Side-chain replacements in a nanobody against a bacterial thioredoxin-like protein

The starting design is a 119-residue nanobody, modelled against a largely helical patch of a bacterial thioredoxin-like fold domain-containing protein. All structures and binding effects here are computed predictions, not laboratory measurements.

Target: MNIKILGSGCSNCAKLEKVVREAVADLGVVVEIEKVQDVAKIMSYGVMSTPALVIDEVVKLVGKVPNRARAVEILKQALPQ

Starting nanobody: QVQLQESGGGLVQAGGSLRLSCAASGSISRFNLIGWYRQAPGKLRELVAAIFSDGGTDYADSVKGRFTISRDNAKNTVYLQMNSLKAEDTAVYYCNALRVEGRRLYDYWGQGTQVTVSS

The two are predicted to dock like this:
């Protein structure tokens, strides 16, 4: 599982990173979390707002920060069966 | 191996209260999170409330301020106190518990309990 957090230093970007790291710890999974701050790279995902959450190259969230329980649910559903 | 059993559902008038219980067959102190989901007919199951091993809680926006999740580790039971009930709260409520052991994820679900809120 590869996690990318798209956004360039905004407060909601920091909040998204925090809640995703909490959810990773809650699930006990080993993942790589990449912060993508380059505007051209961010735009290549076709998102119109930040922060955005990308898991295994699939955009999961755009322009919002979930609560901890919702973040766990999103990550859990993306785990291999 | 852990079994979850919900109870406390039923018919209640709008504005009323119910307390749901989720009894576990084993120690709830080992779960990383325990939560309540609900599903109305023809709708997707949605998260209502969760309580984490560190004591943190989360709620859906639609129930915040009206519902309270809590736990009693001595009784291996998690509660959902539902106040100021509305017709849109009518659903089957499911208990869910997540345990992480090493690198393994164990996901447990109850059978559900019906909550019906009449106008």
């Amino acid at each position: 599982m590869n996690i990318k957090i798209l956004g360039s230093g905004c407060s909601n970007c920091a909040k998204l990173e925090k809640v995703v790291r909490e959810a990773v710890a809650d699930l006990g999974v080993v993942v790589e979390i990449e912060k993508v701050q380059d505007v051209a790279k961010i735009m290549s995902y076709g998102v119109m707002s930040t922060p955005a959450l990308v898991i295994d190259e699939v955009v999961k969230l755009v322009g919002k920060v979930p609560n901890r329980a919702r973040a766990v649910e999103i990550l859990k559903q993306a785990l291999p069966q | 191996q852990v079994q979850l059993q919900e109870s406390g559902g039923g018919l209640v008038q709008a504005g009323g209260s119910l307390r749901l219980s989720c009894a576990a067959s084993g120690s709830i102190s080992r779960f990383n999170l325990i939560g309540w989901y609900r599903q109305a007919p023809g709708k997707l199951r949605e998260l209502v409330a969760a309580i984490f091993s560190d004591g943190g809680t989360d709620y859906a926006d639609s129930v915040k301020g009206r519902f309270t999740i809590s736990r009693d580790n001595a009784k291996n039971t998690v509660y959902l106190q539902m106040n100021s009930l509305k017709a849109e709260d009518t659903a089957v409520y499911y208990c869910n518990a997540l345990r992480v052991e090493g690198r393994r994820l164990y996901d447990y679900w109850g059978q559900g309990t019906q909550v019906t809120v009449s106008s």

Numbering runs sequentially along each chain, not by an antibody scheme, and residues belong to the nanobody unless marked as the target's. CDR2 lies against target Asp26 and Asn67 to Ala69, with framework Leu47 also touching target Ala69. CDR1 meets target Asp26 and Val72, while CDR3 reaches target Leu27 and Lys76. Each variant is built on and compared with the incumbent, the best design so far.

1. Q: Phe52 in CDR2 rests against target Asp26, Arg68 and Ala69. Is predicted binding worse after Phe52Tyr?

A: Yes, far worse, and no reliable pose emerges. Tyrosine adds only a hydroxyl, so this spot may lack room or a partner for a polar group.

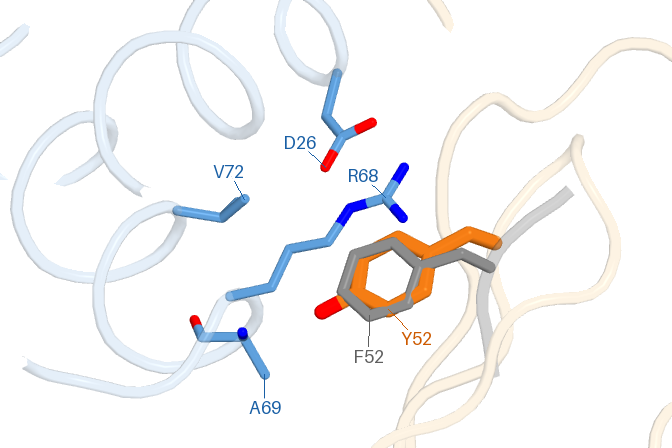
Phe52Tyr, with the old side chain gray, the new one orange, and target Asp26, Arg68, Ala69 and Val72 blue. These views use one predicted model apiece and draw its polar contacts as dashes; some don't hold up in repeat predictions, and the text doesn't count them.

2. Q: The backbone of CDR2's Tyr59 hydrogen-bonds to target Asn67, while CDR3's Arg103 has no lasting contact. How does predicted affinity change with Tyr59Ser and Arg103Ile?

A: It falls steeply, leaving the placement uncertain. The contacts do not explain this, since serine offers the same backbone.

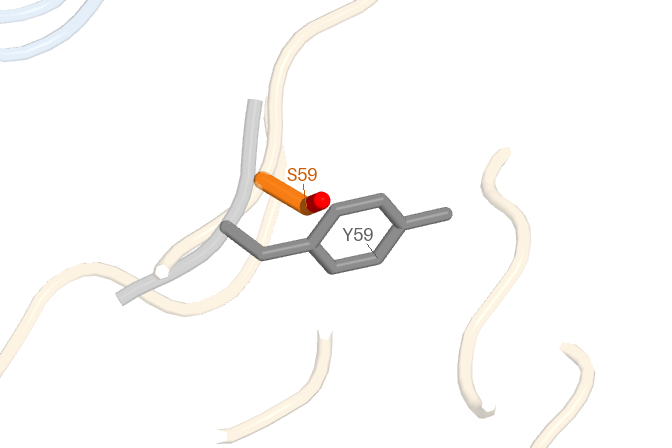
Tyr59Ser, with no target residue near enough to draw.

3. Q: Does Tyr59Asn alone, at that backbone link to target Asn67, leave predicted binding increased, decreased or unchanged?

A: Greatly decreased, without a dependable pose. Both replacements at this position remove the ring, which may support the nanobody's local shape.

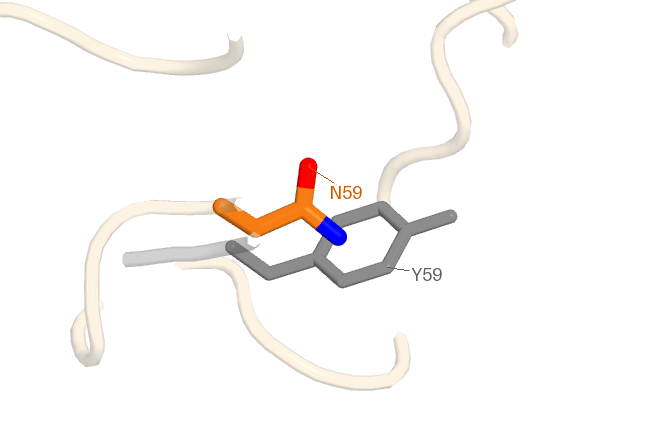
Tyr59Asn, with no target residue within drawing range.

4. Q: Phe52 touches target Asp26, Arg68 and Ala69, and CDR3's Asp107 forms a salt bridge with target Lys76. Do Phe52Asn and Asp107Met worsen predicted binding?

A: Yes, severely, and the pose is in doubt. Losing the ring, the charge or both could be responsible.

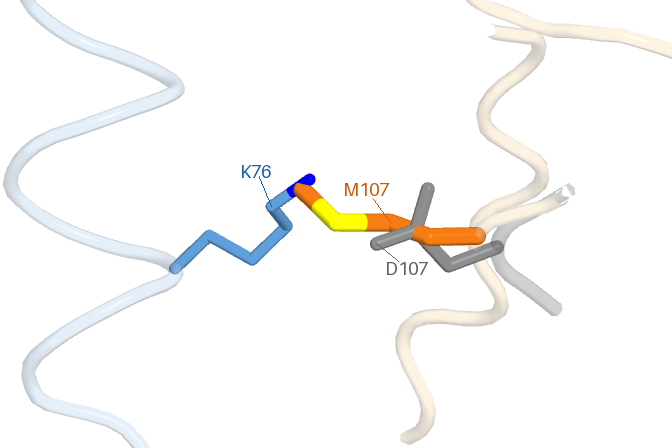
Asp107Met beside target Lys76, overlaid on the incumbent's pose.

5. Q: Leu105 in CDR3 leans on target Leu27 and Lys76. What happens to predicted affinity when Leu105Tyr joins Phe52Tyr, beside target Ala69?

A: It drops sharply, with no trustworthy pose. Phe52Tyr does that alone, so little is learned about position 105.

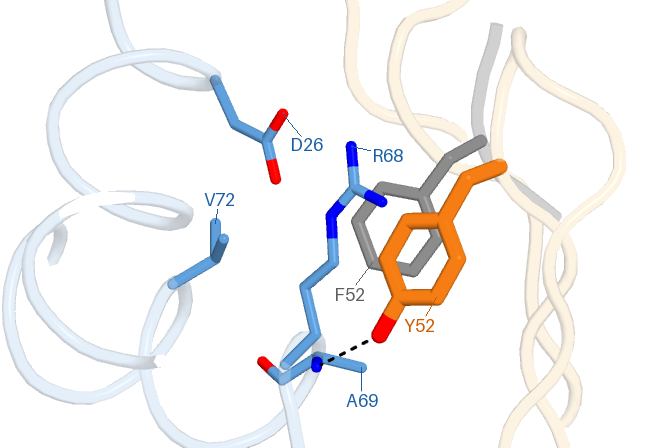
Phe52Tyr among target Asp26, Arg68, Ala69 and Val72.

6. Q: Val100 in CDR3 contacts target Leu27. Does Val100Arg, paired with the same Phe52Tyr, raise, lower or preserve predicted binding?

A: It lowers it greatly, and the placement is unresolved. Again, the tyrosine masks any effect of its companion.

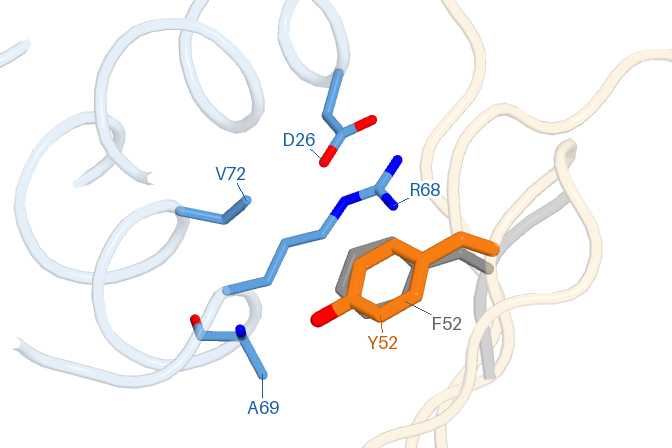
Phe52Tyr facing target Asp26, Arg68, Ala69 and Val72.

7. Q: Asp58 in CDR2 touches target Asn67 and hydrogen-bonds to the backbone of target Arg68 and Ala69. Is predicted binding worse with Asp58Asn plus Val100Arg, beside target Leu27?

A: Yes, much worse, with no convincing pose. An amide may accept backbone hydrogen bonds less well than a carboxylate, or arginine may suit the hydrophobic contact poorly.

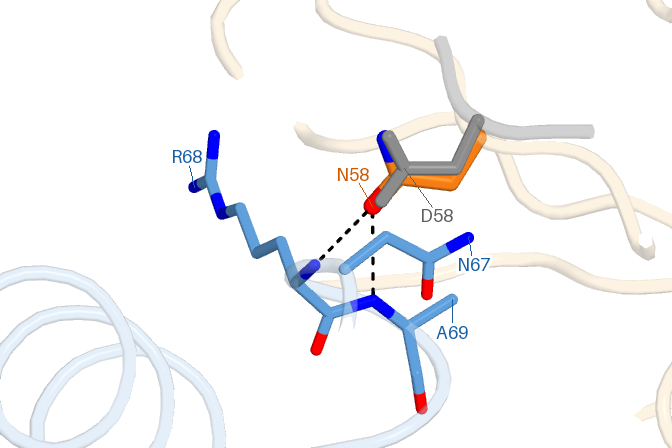
Asp58Asn near target Asn67, Arg68 and Ala69.

8. Q: Leu33 in CDR1 sits against target Val72, and Asp107 pairs with target Lys76. How does predicted affinity respond to Leu33Ala and Asp107Leu?

A: It falls, though less drastically than in the earlier variants, and the pose is uncertain. A shrunken hydrophobic side chain and a lost charge pair are both plausible causes.

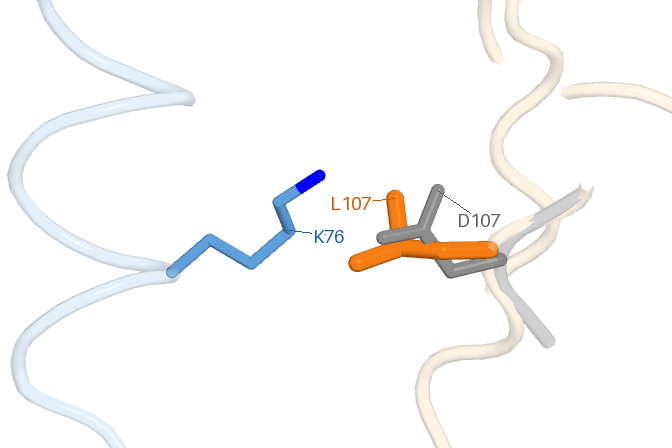
Asp107Leu and target Lys76, overlaid on the incumbent's pose.

9. Q: Leu33 and Val100 meet target Val72 and Leu27, respectively. Is predicted binding increased, decreased or unchanged by Leu33Asn and Val100Arg?

A: Strongly decreased, with no settled placement. Both put polar groups against hydrophobic residues, so either may be at fault.

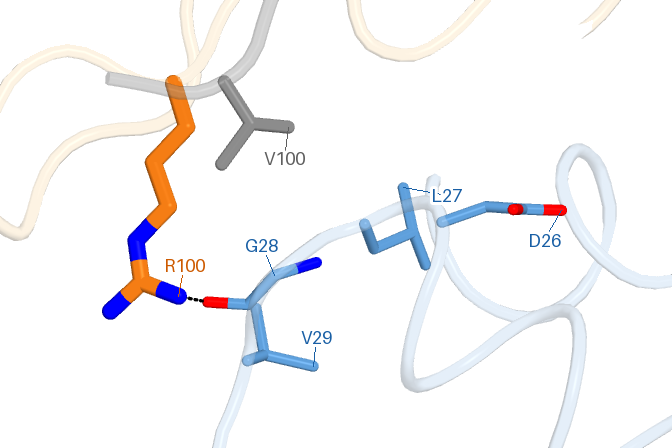
Val100Arg near target Asp26, Leu27, Gly28 and Val29.

10. Q: Asp58 holds the target backbone, while CDR3's Leu98 grazes target Leu27, Val72 and Lys76. Is the nanobody expected to bind worse with Asp58Lys and Leu98Phe?

A: Yes, far worse, and it cannot be placed reliably. Lysine's side chain cannot accept aspartate's hydrogen bonds, a likely cause, although phenylalanine's bulk could contribute.

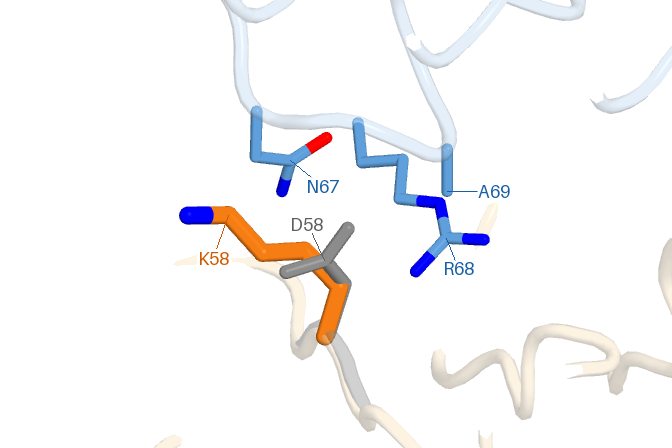
Asp58Lys by target Asn67, Arg68 and Ala69, overlaid on the incumbent's pose.

11. Q: How does predicted affinity change when Asp58Leu alone replaces the side chain bonded to the backbone of target Arg68 and Ala69?

A: It plunges, leaving no credible pose. Those target residues begin a helix, where exposed backbone NH groups favor a negative acceptor. Aspartate probably caps that helix, which leucine cannot do.

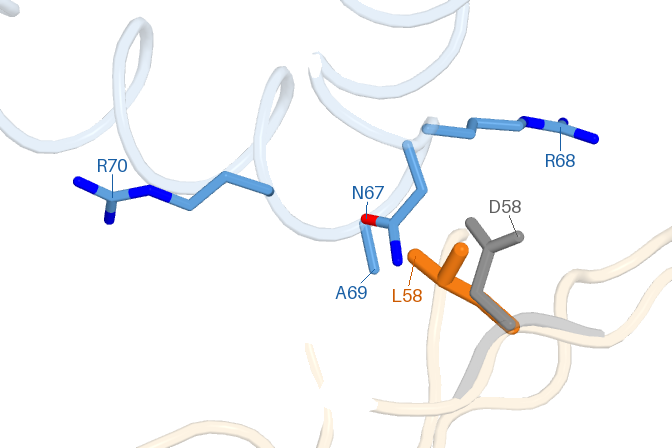
Asp58Leu by target Asn67 to Arg70, overlaid on the incumbent's pose.

12. Q: In CDR3, Gly102 brushes target Gly28 and Asp107 pairs with target Lys76. Do Gly102Arg and Asp107Glu raise, lower or preserve predicted binding?

A: They raise it, and this variant becomes the incumbent. Glu107 keeps the salt bridge and also lies against the lysine, while Arg102 finds no regular partner. Glutamate's extra reach may explain the gain, but neither replacement is tested alone.

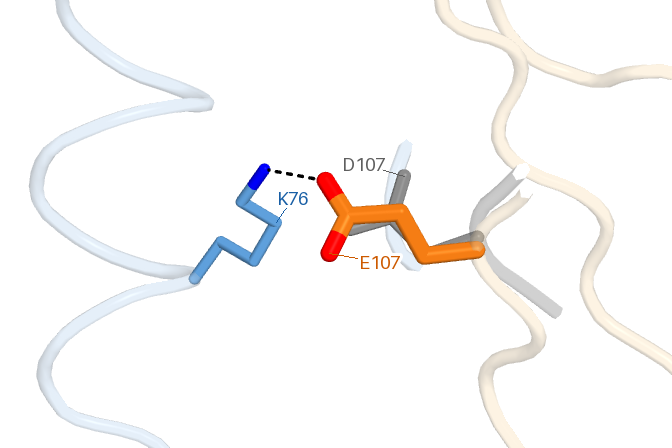
Asp107Glu beside target Lys76.

13. Q: Asp58 now nestles against target Asn67, Arg68 and Ala69, retaining its bonds to their stretch of backbone. Does Asp58Leu worsen predicted binding in this incumbent?

A: Yes, drastically, with no reliable pose. The altered CDR3 apparently cannot make up for losing the proposed helix cap.

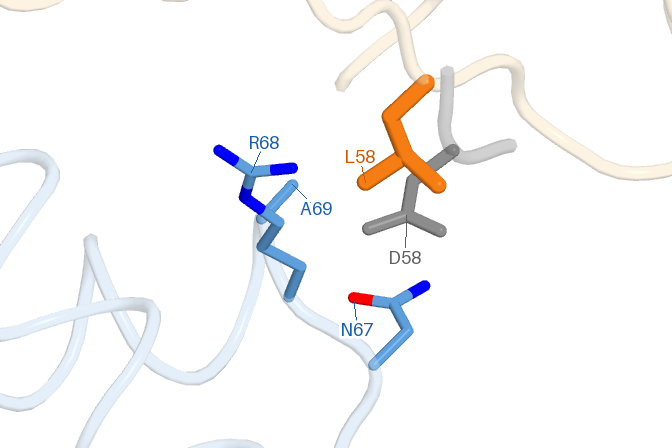
Asp58Leu near target Asn67, Arg68 and Ala69.

14. Q: Asp54 in CDR2 forms a salt bridge with target Arg68, and Val100 touches target Leu27 and Gly28. What do Asp54Glu and Val100Tyr do to predicted affinity?

A: It falls a long way, and the placement is doubtful. The longer acid may misalign the bridge, or tyrosine may crowd the target loop.

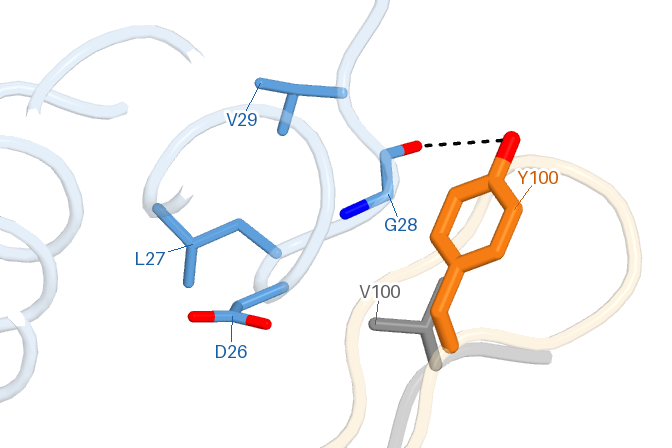
Val100Tyr near target Asp26, Leu27, Gly28 and Val29.

15. Q: Arg103 has no consistent target partner. Does Arg103Gln leave predicted binding increased, decreased or unchanged?

A: Increased, and the replacement is carried forward. Gln103 rests on target Val29, Val100 and Leu105 reach target Leu79, and Arg104 meets target Gln81. Leu105 leaves target Leu27, and Glu107 loses its packing against target Lys76 but keeps the bridge. The shorter, neutral side chain seems to let CDR3 settle toward the target's C-terminal tail.

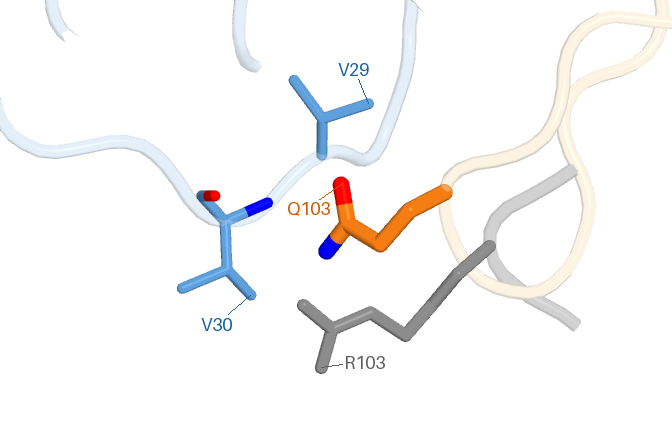
Arg103Gln by target Val29 and Val30, with the previous nanobody overlaid on the new pose.

16. Q: Leu33 contacts target Val72, and Leu98 now presses on target Lys76. Is predicted binding worse after Leu33Thr and Leu98Ser?

A: No, it is better, and both join the incumbent. Ser98 touches and hydrogen-bonds to target Lys76, while Thr33 only skims target Leu27, Val72 and Lys76. Asn32 gains contact with target Leu27, and Phe52 with target Val72. Together the smaller side chains may allow a closer fit, despite bringing Asp54 near the like charge of target Asp26.

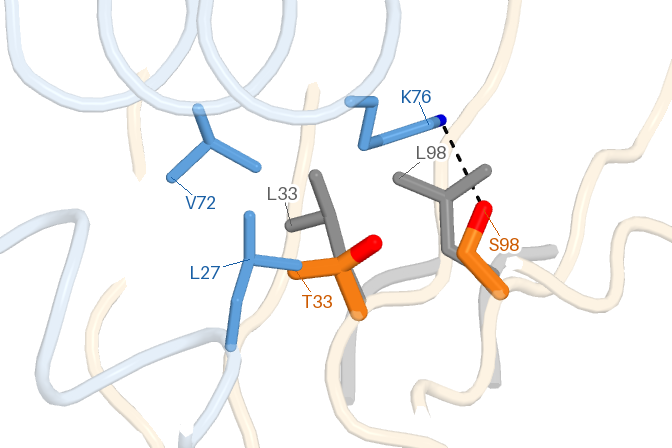
Leu98Ser and Leu33Thr with target Leu27, Val72 and Lys76.

17. Q: Ala50 in CDR2 just reaches target Ala69. Leu105 lies against target Lys76, Leu79 and Gln81, with a backbone-to-backbone hydrogen bond to target Pro80. How does predicted affinity change with Ala50Ser and Leu105Gly?

A: It drops heavily, and no dependable pose remains. Glycine removes the packing side chain and may loosen the loop, though serine's share is unknown.

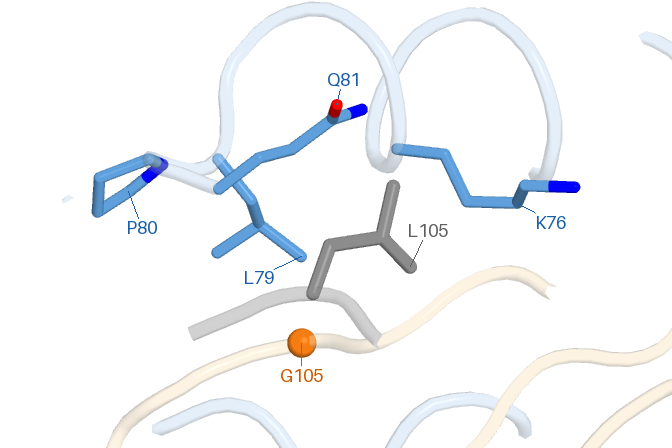
Leu105Gly by target Lys76, Leu79, Pro80 and Gln81, overlaid on the incumbent's pose.

18. Q: Does Leu105Tyr alone, at that same contact with target Lys76 and the tail, raise, lower or preserve predicted binding?

A: It lowers it greatly. Tyr105 keeps the tail contacts and adds a hydrogen bond to target Gln81, but no longer touches target Lys76. Ser98 also loses that lysine, and Gln103 loses target Val29. The larger ring probably displaces CDR3, costing more than the new bond returns.

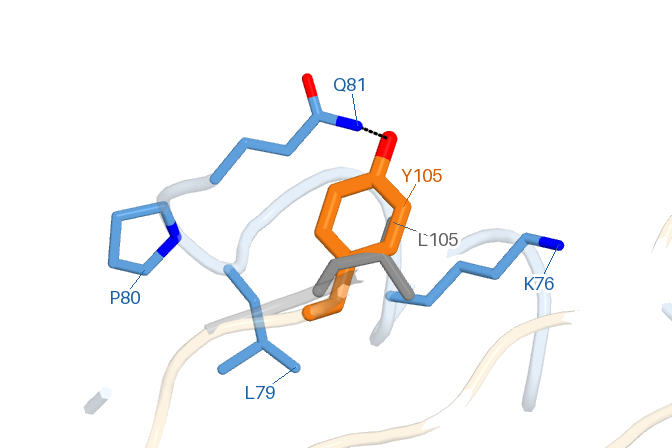
Leu105Tyr with target Lys76, Leu79, Pro80 and Gln81.

19. Q: Gln103 touches target Val29 and Val30, hydrogen-bonding to the latter's backbone, and Glu107 pairs with target Lys76. Do Gln103Thr and Glu107Trp worsen predicted binding?

A: Yes, by a wide margin, and the pose is unresolved. Threonine may be too short for the bond, and tryptophan cannot form the salt bridge; either could account for the loss.

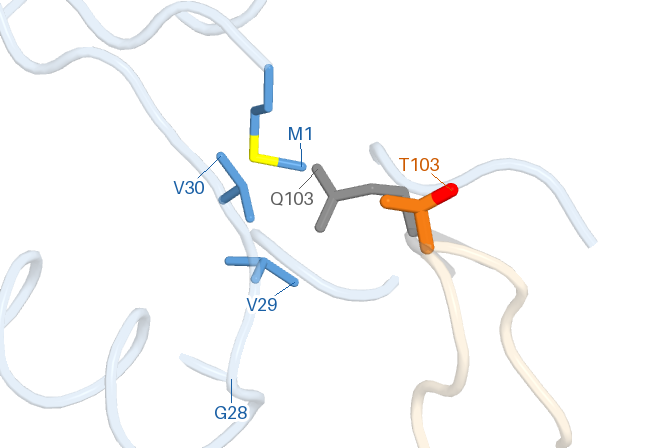
Gln103Thr by target Met1, Gly28, Val29 and Val30, overlaid on the incumbent's pose.

The best design overall is variant 16, which carries Leu33Thr, Leu98Ser, Gly102Arg, Arg103Gln and Asp107Glu. It is predicted to bind far better than the start, and its interface is modelled with confidence.

Final nanobody: QVQLQESGGGLVQAGGSLRLSCAASGSISRFNTIGWYRQAPGKLRELVAAIFSDGGTDYADSVKGRFTISRDNAKNTVYLQMNSLKAEDTAVYYCNASRVERQRLYEYWGQGTQVTVSS

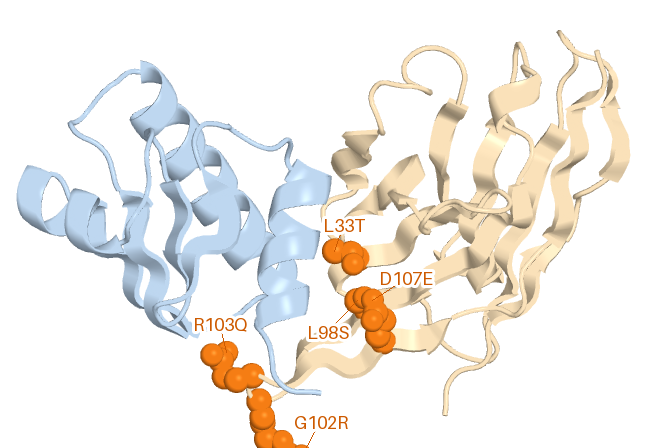
The final complex, with the target pale blue, the nanobody pale orange and side chains that differ from the start as orange spheres.

The predictions favor a binder that anchors CDR2 at the start of the target helix bearing Arg68. That means aspartate at 58 to accept backbone hydrogen bonds, phenylalanine at 52 for packing and tyrosine at 59, perhaps for shape, with Asp54 pairing with target Arg68.

Farther along, target Lys76 is best served in these models by polar partners: Asn96, Ser98 and the acidic Glu107, with a compact Thr33 nearby. Valine at 100 and leucine at 105 supply moderately sized hydrophobic contacts around target Leu79, and glutamine at 103 reaches the backbone of target Val30.

The clearest things to avoid, each predicted to be costly alone, are tyrosine at 52 or 105, leucine at 58 and asparagine at 59. Removing the acid at 107 or enlarging Val100 also looks unfavorable, though that evidence comes only from paired replacements.